Student: The target is a DinB family protein from Peribacillus butanolivorans.

Target sequence: MKEKQPETKEMNLTSLMKDYANYNLWANAQLIDWLKTNPSEIIEQKIPSSFPSIKWTLKHVSVGEKFWLEVLKQESTPDIGVFSDRSNKTVEEVFKMSVDNSKELALYVNSLPESSITKDCHVETPWLM

Starting binder: MFSFFEVFEESLKNGYSPKSFIEKMKEKTEDLFKKKGGDLAELAIEIAKNSEDFIRFLVKRLFR

The two are predicted to dock like this:
């Protein structure tokens, strides 16, 4: 039996998520603007992290944003192979993709009805846990 | 620590206010840039981690 979350103005998780999606776009755009003031060599440089460089870190997140957005929209079955794509995008291409994908995500979330987010909804795919 | 889940919990505990929430998040982010702007990798990783947490939360709440 599913429990319905009360739809009150005091506890509106959908509104909070809309605000956070707008913040997410703003924060990523701020980061990109800051990175643009630096030589591309620094963005491409190897770093001590899970990802080879700042560029690859940004690509990973942005590809993930696009993949999961397409899952949520149910407009197509996204190709999980996008996470394995080794094509070497330019720094400029990655910067554009980062902003564009966050913008698309924000547009989607802002389009959601106010009752869209519930406490009893569970993710059924193990790799999301 | 700058985390989606920490700010989310704080907003629930203290009462959600759209203006206050967004202003607080922007202030934390601007402070991060002031303190970590010279360490571009750390800055990018922090923002990326925050974005990943948000995506995971959305999928958990919306995917059916």
């Amino acid at each position: 039996m599913k429990e319905k979350q009360p739809e009150t103005k005091e506890m509106n998780l959908t509104s909070l998520m809309k605000d956070y999606a707008n913040y997410n776009l703003w924060a990523n755009a701020q980061l990109i603007d800051w990175l643009k003031t630096n030589p591309s060599e620094i963005i491409e440089q190897k770093i001590p992290s899970s990802f080879p460089s700042i560029k690859w870190t940004l690509k990973h997140v942005s590809v993930g944003e696009k993949f999961w957005l397409e899952v949520l929209k149910q407009e197509s079955t996204p190709d999980i192979g996008v996470f394995s794509d080794r094509s070497n995008k330019t720094v400029e291409e990655v910067f554009k993709m980062s902003v564009d994908n966050s913008k698309e995500l924000a547009l989607y979330v802002n389009s959601l009805p106010e009752s869209s987010i519930t406490k009893d909804c569970h993710v059924e795919t193990p790799w999301l846990m | 620590m700058f985390s989606f889940f920490e700010v989310f919990e704080e907003s629930l505990k203290n009462g959600y206010s759209p203006k206050s929430f967004i202003e607080k998040m922007k202030e934390k982010t601007e402070d991060l840039f002031k303190k970590k702007g010279g360490d571009l990798a750390e800055l990018a990783i922090e923002i990326a981690k925050n974005s990943e947490d948000f995506i995971r939360f959305l999928v958990k709440r919306l995917f059916r």

Tutor: Every structure and binding outcome here is computed rather than measured.

Student: Binder Leu43 touches target Leu31 and Trp34, and binder Leu62 touches target Leu112. What's the verdict on lysine in place of Leu43 and alanine in place of Leu62?

Tutor: Unfavourable, with weaker predicted binding. Lys43 keeps only target Trp34, and Ala62 just grazes target Leu72. Both edits probably sacrifice hydrophobic packing.

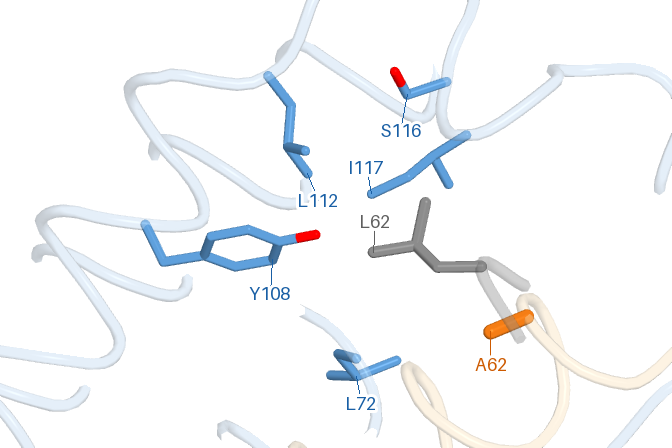
Alanine in place of Leu62 (old side chain gray, new orange), with target Leu72 and Leu112 in blue. In every panel, a dashed line is a polar contact in that particular model; some don't hold up in repeat predictions, and the text doesn't count them.

Student: Binder Phe21 meets target Leu16; binder Leu58 meets target Met17, Leu105 and Val109. Would valine in place of Phe21 and phenylalanine in place of Leu58 make binding worse or better?

Tutor: Far worse, as modelled. Val21 has no stable contact, and Phe58 trades target Leu105 for Leu72 and Ile117. One may be too small, the other too bulky.

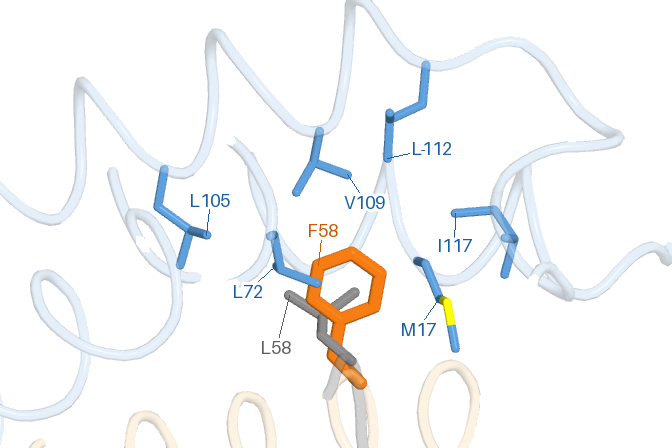
Phenylalanine in place of Leu58, with target Met17, Leu72, Leu105 and Ile117.

Student: Binder Leu40 touches target Trp34, Leu35 and Asn38; binder Ser51 hydrogen-bonds to target Asn24 and Asn28. Is binding lost with proline in place of Leu40 and glutamate in place of Ser51?

Tutor: No, it's predicted to be preserved, and the baseline stays. Pro40 meets target Trp34 and Ile42. Glu51 keeps both bonds and adds one to target Ser102, perhaps offset by repulsion from target Glu65.

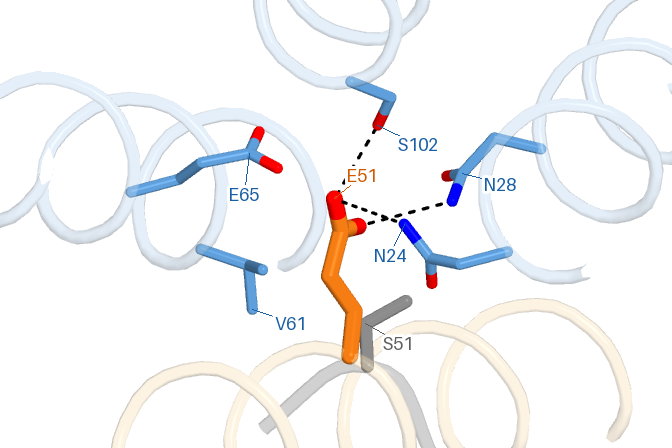
Glutamate in place of Ser51, with target Asn24, Asn28, Glu65 and Ser102.

Student: What about valine in place of Leu43, beside target Leu31 and Trp34, and leucine in place of Phe63, beside target Val71?

Tutor: Neutral. Predicted binding is about the same, so neither is kept. Val43 retains target Trp34 and Leu63 moves to target Leu72, suggesting smaller hydrophobic residues suffice.

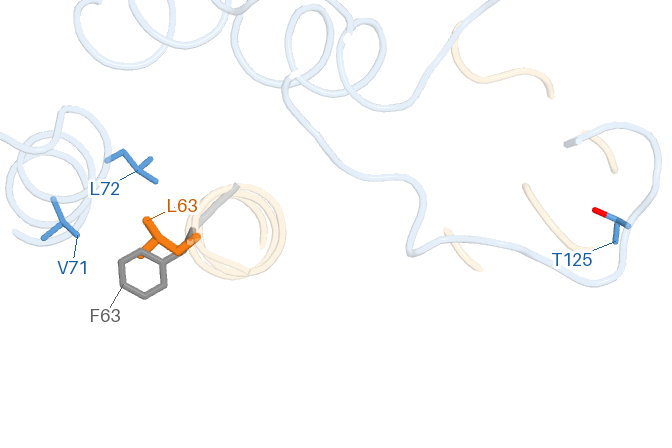
Leucine in place of Phe63, with target Val71 and Leu72.

Student: Binder Lys26 rests on target Trp26; binder Leu43 and Ile47 share target Leu31. Would phenylalanine in place of Lys26, isoleucine in place of Leu43 and proline in place of Ile47 help or hurt?

Tutor: They hurt predicted binding badly, leaving no reliable complex to inspect. Proline inside the binder's third helix may break its backbone hydrogen bonding.

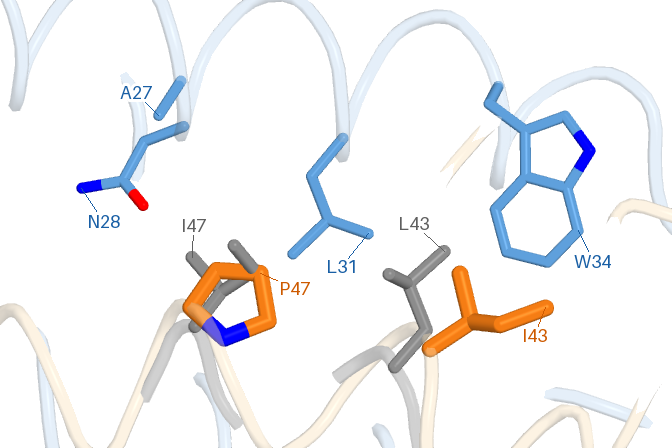
Proline in place of Ile47 and isoleucine in place of Leu43, with target Leu31 and Trp34.

Student: Binder Pro18 grazes target Asp19, and binder Ser20 has no regular partner. Is binding lost with serine in place of Pro18 and glutamate in place of Ser20?

Tutor: No, a gain is predicted, and this mutant becomes the baseline. Ser18 lies against target Ser15 and Leu16, while Glu20 remains unengaged. Binder Phe21, Ile22 and Lys26 add contacts, so the second helix may sit better.

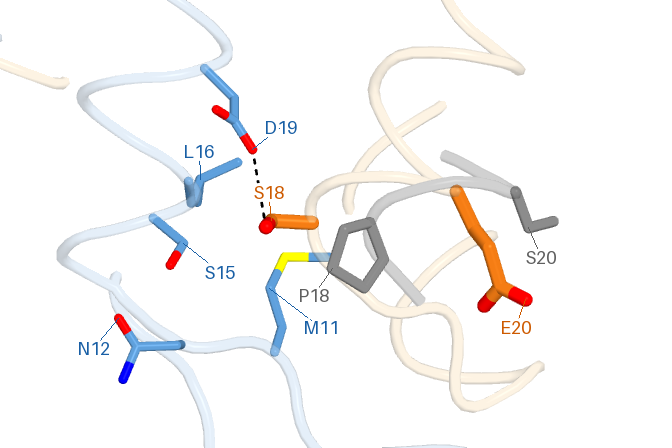
Serine in place of Pro18 and glutamate in place of Ser20, old binder overlaid on the new pose, with target Ser15, Leu16 and Asp19.

Student: Binder Tyr16 brushes target Met11; binder Met25 touches target Tyr20 and Tyr23. What's the verdict on aspartate in place of Tyr16 and phenylalanine in place of Met25?

Tutor: Unfavourable: computed binding weakens. Both keep their partners, so their contacts don't explain it, though binder Gly37 loses its backbone hydrogen bond to target Trp34.

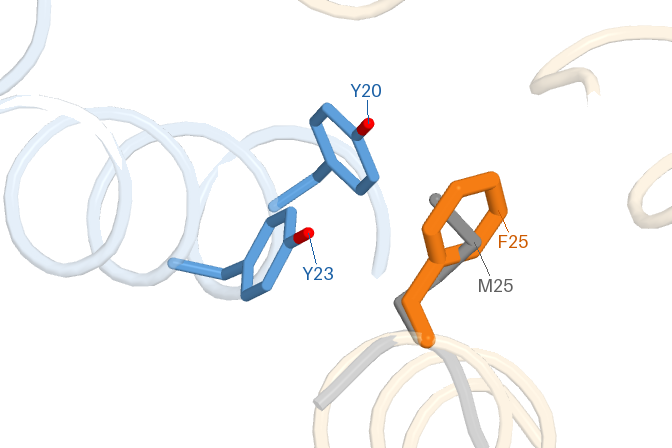
Phenylalanine in place of Met25, with target Tyr20 and Tyr23.

Student: Binder Phe21 now touches target Met11, Leu16 and Tyr20; binder Leu40 and Phe63 have their original partners. Would tryptophan in place of Phe21, phenylalanine in place of Leu40 and tyrosine in place of Phe63 be worse or better?

Tutor: Worse, by prediction. Phe40 exchanges target Asn38 for Ile42, and Tyr63 keeps target Val71. Trp21 disengages, as valine did, suggesting that site fits phenylalanine's shape.

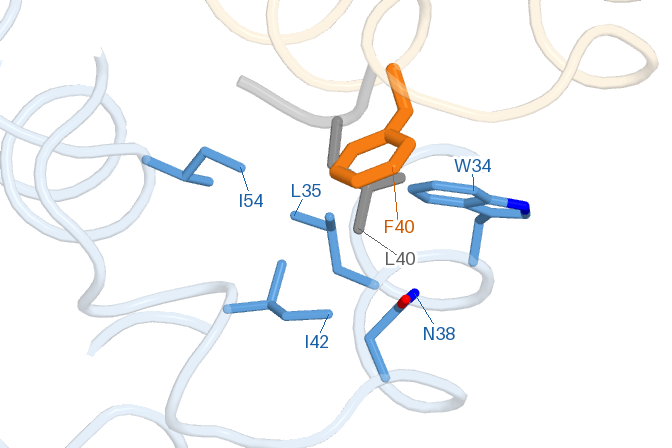
Phenylalanine in place of Leu40, with target Trp34, Leu35 and Ile42.

Student: Binder Ala48 touches target Val61; binder Phe57 touches target Leu13, Leu16, Met17 and Pro126. Is binding lost with serine in place of Ala48 and methionine in place of Phe57?

Tutor: No, modelled binding holds, and the baseline stays. Ser48 keeps target Val61 and Met57 only target Met17, so the ring's wider reach seems dispensable.

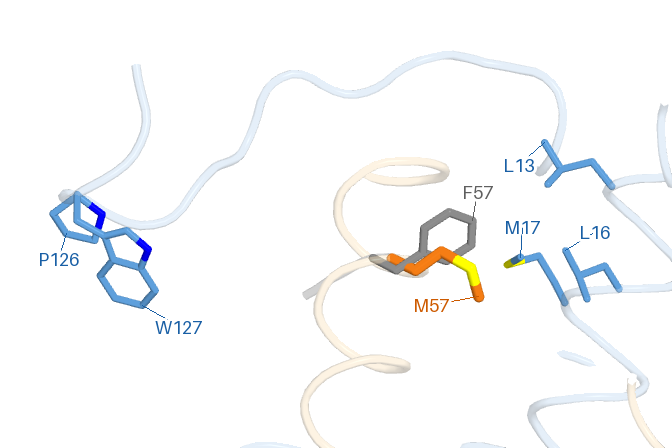
Methionine in place of Phe57, with target Leu13, Leu16 and Met17.

Student: Binder Phe8 touches target Met11, Leu16, Pro126 and Trp127; binder Gly37 hydrogen-bonds to target Trp34. How do leucine in place of Phe8 and proline in place of Gly37 fare?

Tutor: Favourably: predicted binding improves, and both join the baseline. Leu8 keeps target Met11 and Leu16. Pro37 replaces the bond with packing against target Trp34 and may stiffen the binder's loop, though either edit could be responsible.

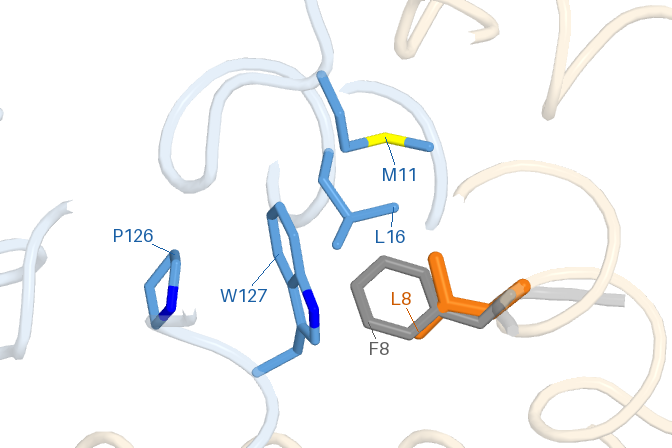
Leucine in place of Phe8, with target Met11, Leu16, Pro126 and Trp127.

Student: Binder Phe54 sits among target Tyr20, Ala21, Asn24 and Leu105; binder Val59 touches target Trp68. Would methionine in place of Phe54 and isoleucine in place of Val59 weaken or strengthen binding?

Tutor: It's expected to weaken greatly. Ile59 keeps target Trp68, but Met54 reaches only target Met17 and Tyr20. A flexible chain probably fills the ring's space poorly.

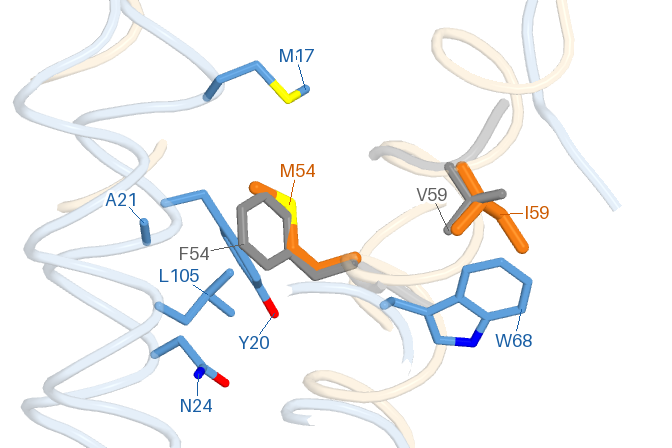
Methionine in place of Phe54 and isoleucine in place of Val59, with target Met17, Tyr20 and Trp68.

Student: Binder Phe4 touches target Tyr20, and binder Ser17 target Lys9. Is binding lost with valine in place of Phe4 and methionine in place of Ser17?

Tutor: Yes, predicted binding declines sharply. Val4 keeps its partner, but the new methionine finds none. The binder shifts and its Leu8 and Leu12 leave target Met11, suggesting a displaced first helix.

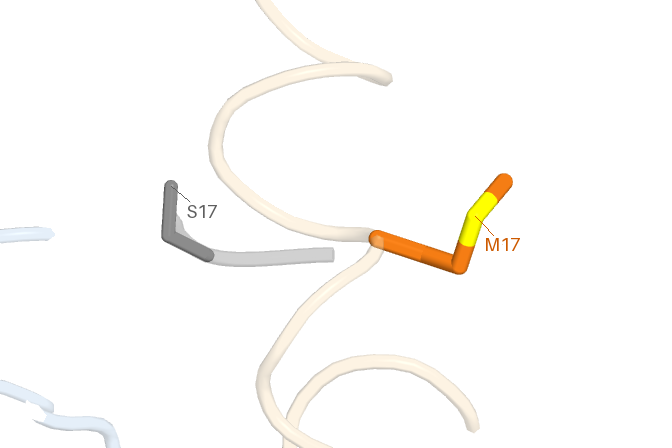
Methionine in place of Ser17, old binder overlaid on the new pose, with no target residue near enough to draw.

Student: What's the verdict on glycine in place of Glu30, which touches target Trp26, and isoleucine in place of Phe54, by target Ala21 and Leu105?

Tutor: Very unfavourable, with much weaker modelled binding. Gly30 loses its contact and may loosen the helix. Ile54 touches target Tyr20, Tyr23 and Asn24 but, like methionine, misses Ala21 and Leu105, again suggesting the ring matters.

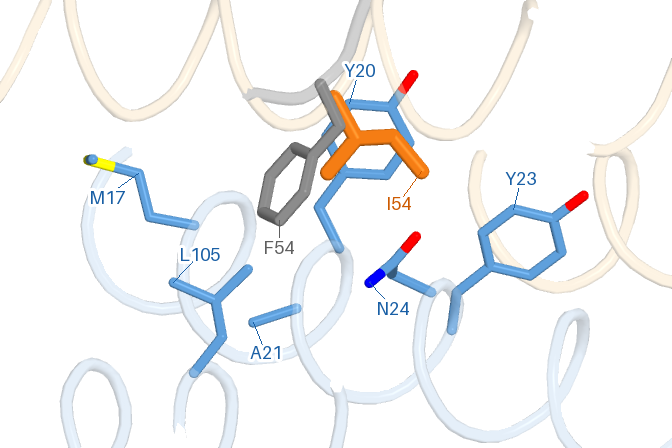
Isoleucine in place of Phe54, with target Tyr20, Ala21, Asn24 and Leu105.

Student: Binder Leu40 still meets target Trp34, Leu35 and Asn38; binder Leu43 meets target Leu31; binder Ile47 meets target Ala27, Asn28 and Leu31. Would proline in place of Leu40, valine in place of Leu43 and phenylalanine in place of Ile47 be worse or better?

Tutor: Better, as predicted binding goes, and all enter the baseline. Pro40 and Val43 lean on target Trp34, and Phe47 covers target Ala27 and Leu31. The first two appeared in neutral mutants, hinting at the ring or the combination, but nothing isolates it.

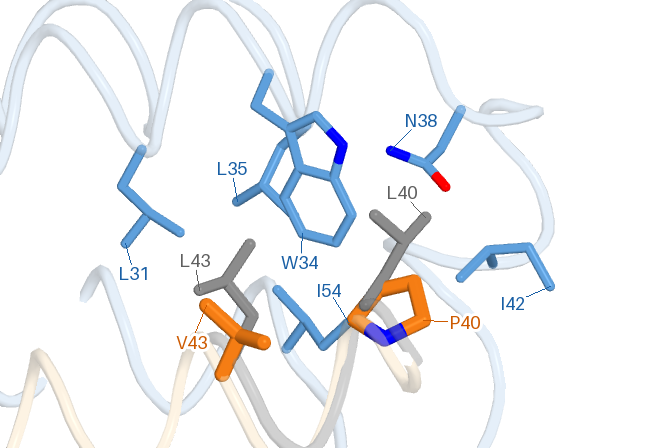
Proline in place of Leu40 and valine in place of Leu43, with target Leu31, Trp34 and Ile42.

Student: Binder Phe2 grazes target Tyr23, binder Phe33 covers target Gln30, Leu31 and Trp34, and binder Ser51 bonds to target Asn24 and Asn28. Is binding lost with tyrosine in place of Phe2, aspartate in place of Phe33 and alanine in place of Ser51?

Tutor: Yes, computed binding declines. Tyr2 has no lasting contact, Asp33 hardly reaches target Trp34, and Ala51 lacks the bonding hydroxyl. Lost packing and hydrogen bonds may both contribute.

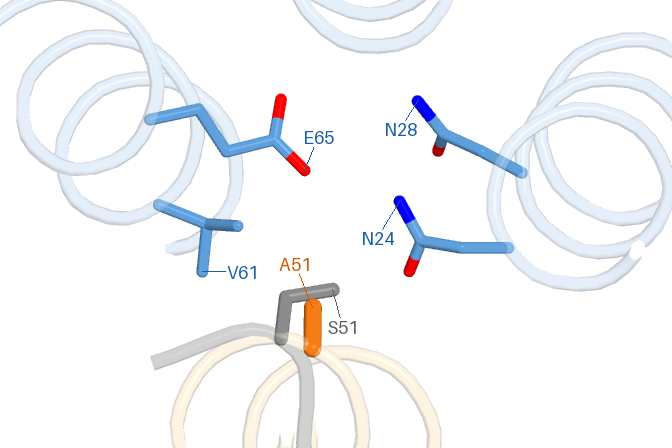
Alanine in place of Ser51, with target Asn24 and Asn28.

Student: What about alanine in place of Leu12, against target Met11, and alanine in place of Met25, against target Tyr20 and Tyr23?

Tutor: Unfavourable: predicted binding drops. Ala12 only skims target Met11, Ala25 keeps just target Tyr23, and binder Phe21 loses target Leu16 and Tyr20. Short side chains probably leave this patch underfilled.

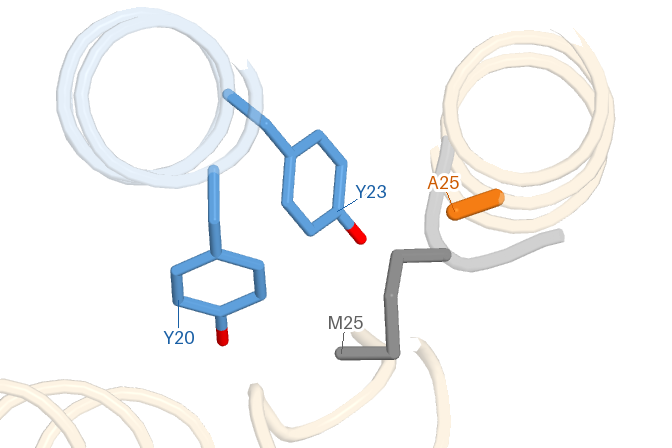
Alanine in place of Met25, with target Tyr20 and Tyr23.

Student: Binder Leu8 now brushes target Met11 and Leu16; binder Ala44 touches target Ile54. Would phenylalanine in place of Leu8 and proline in place of Ala44 make binding worse or better?

Tutor: Far worse, as modelled. Phe8 engages both partners and Pro44 adds target Leu31, but binder Pro40 leaves target Trp34. Earlier baselines carried Phe8, so helix distortion by proline seems likelier.

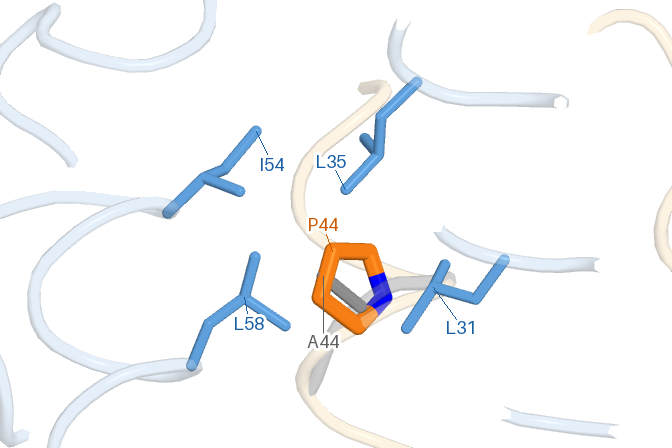
Proline in place of Ala44, with target Leu31 and Ile54.

Student: Which design is best overall?

Tutor: The baseline carrying Leu8, Ser18, Glu20, Pro37, Pro40, Val43 and Phe47, predicted to bind far better than the start: MFSFFEVLEESLKNGYSSKEFIEKMKEKTEDLFKKKPGDPAEVAIEFAKNSEDFIRFLVKRLFR

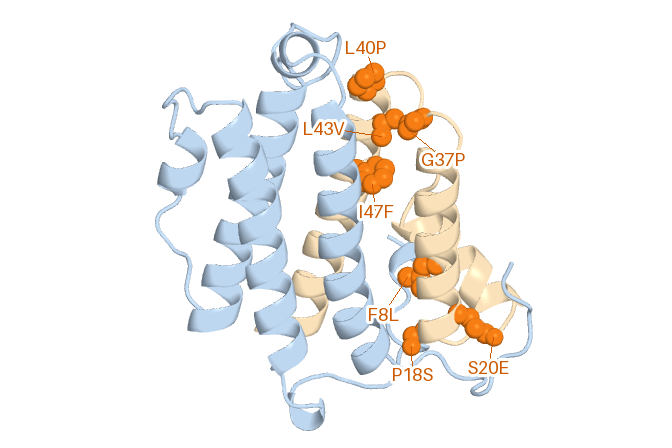
The final complex, target pale blue and binder pale orange, with changed side chains as orange spheres.

Student: What does this target want from a binder?

Tutor: The predictions favour broad hydrophobic packing, though grouped edits make individual roles inferences. Binder Phe54 fits by target Tyr20 and Ala21, binder Phe21 and Met25 cover target Leu16, Tyr20 and Tyr23, and binder Leu58 meets target Met17 and Leu105. Around target Leu31 and Trp34, they favour binder Phe33 and Phe47 with compact Pro37, Pro40 and Val43. Serine suits binder position 18, alongside Glu20, and position 51 seems to want hydrogen bonds to target Asn24 and Asn28. They argue against resizing binder Phe21 or Phe54, replacing hydrophobic contacts with alanine or charged residues, and putting proline deeper into the third helix, at 44 or 47.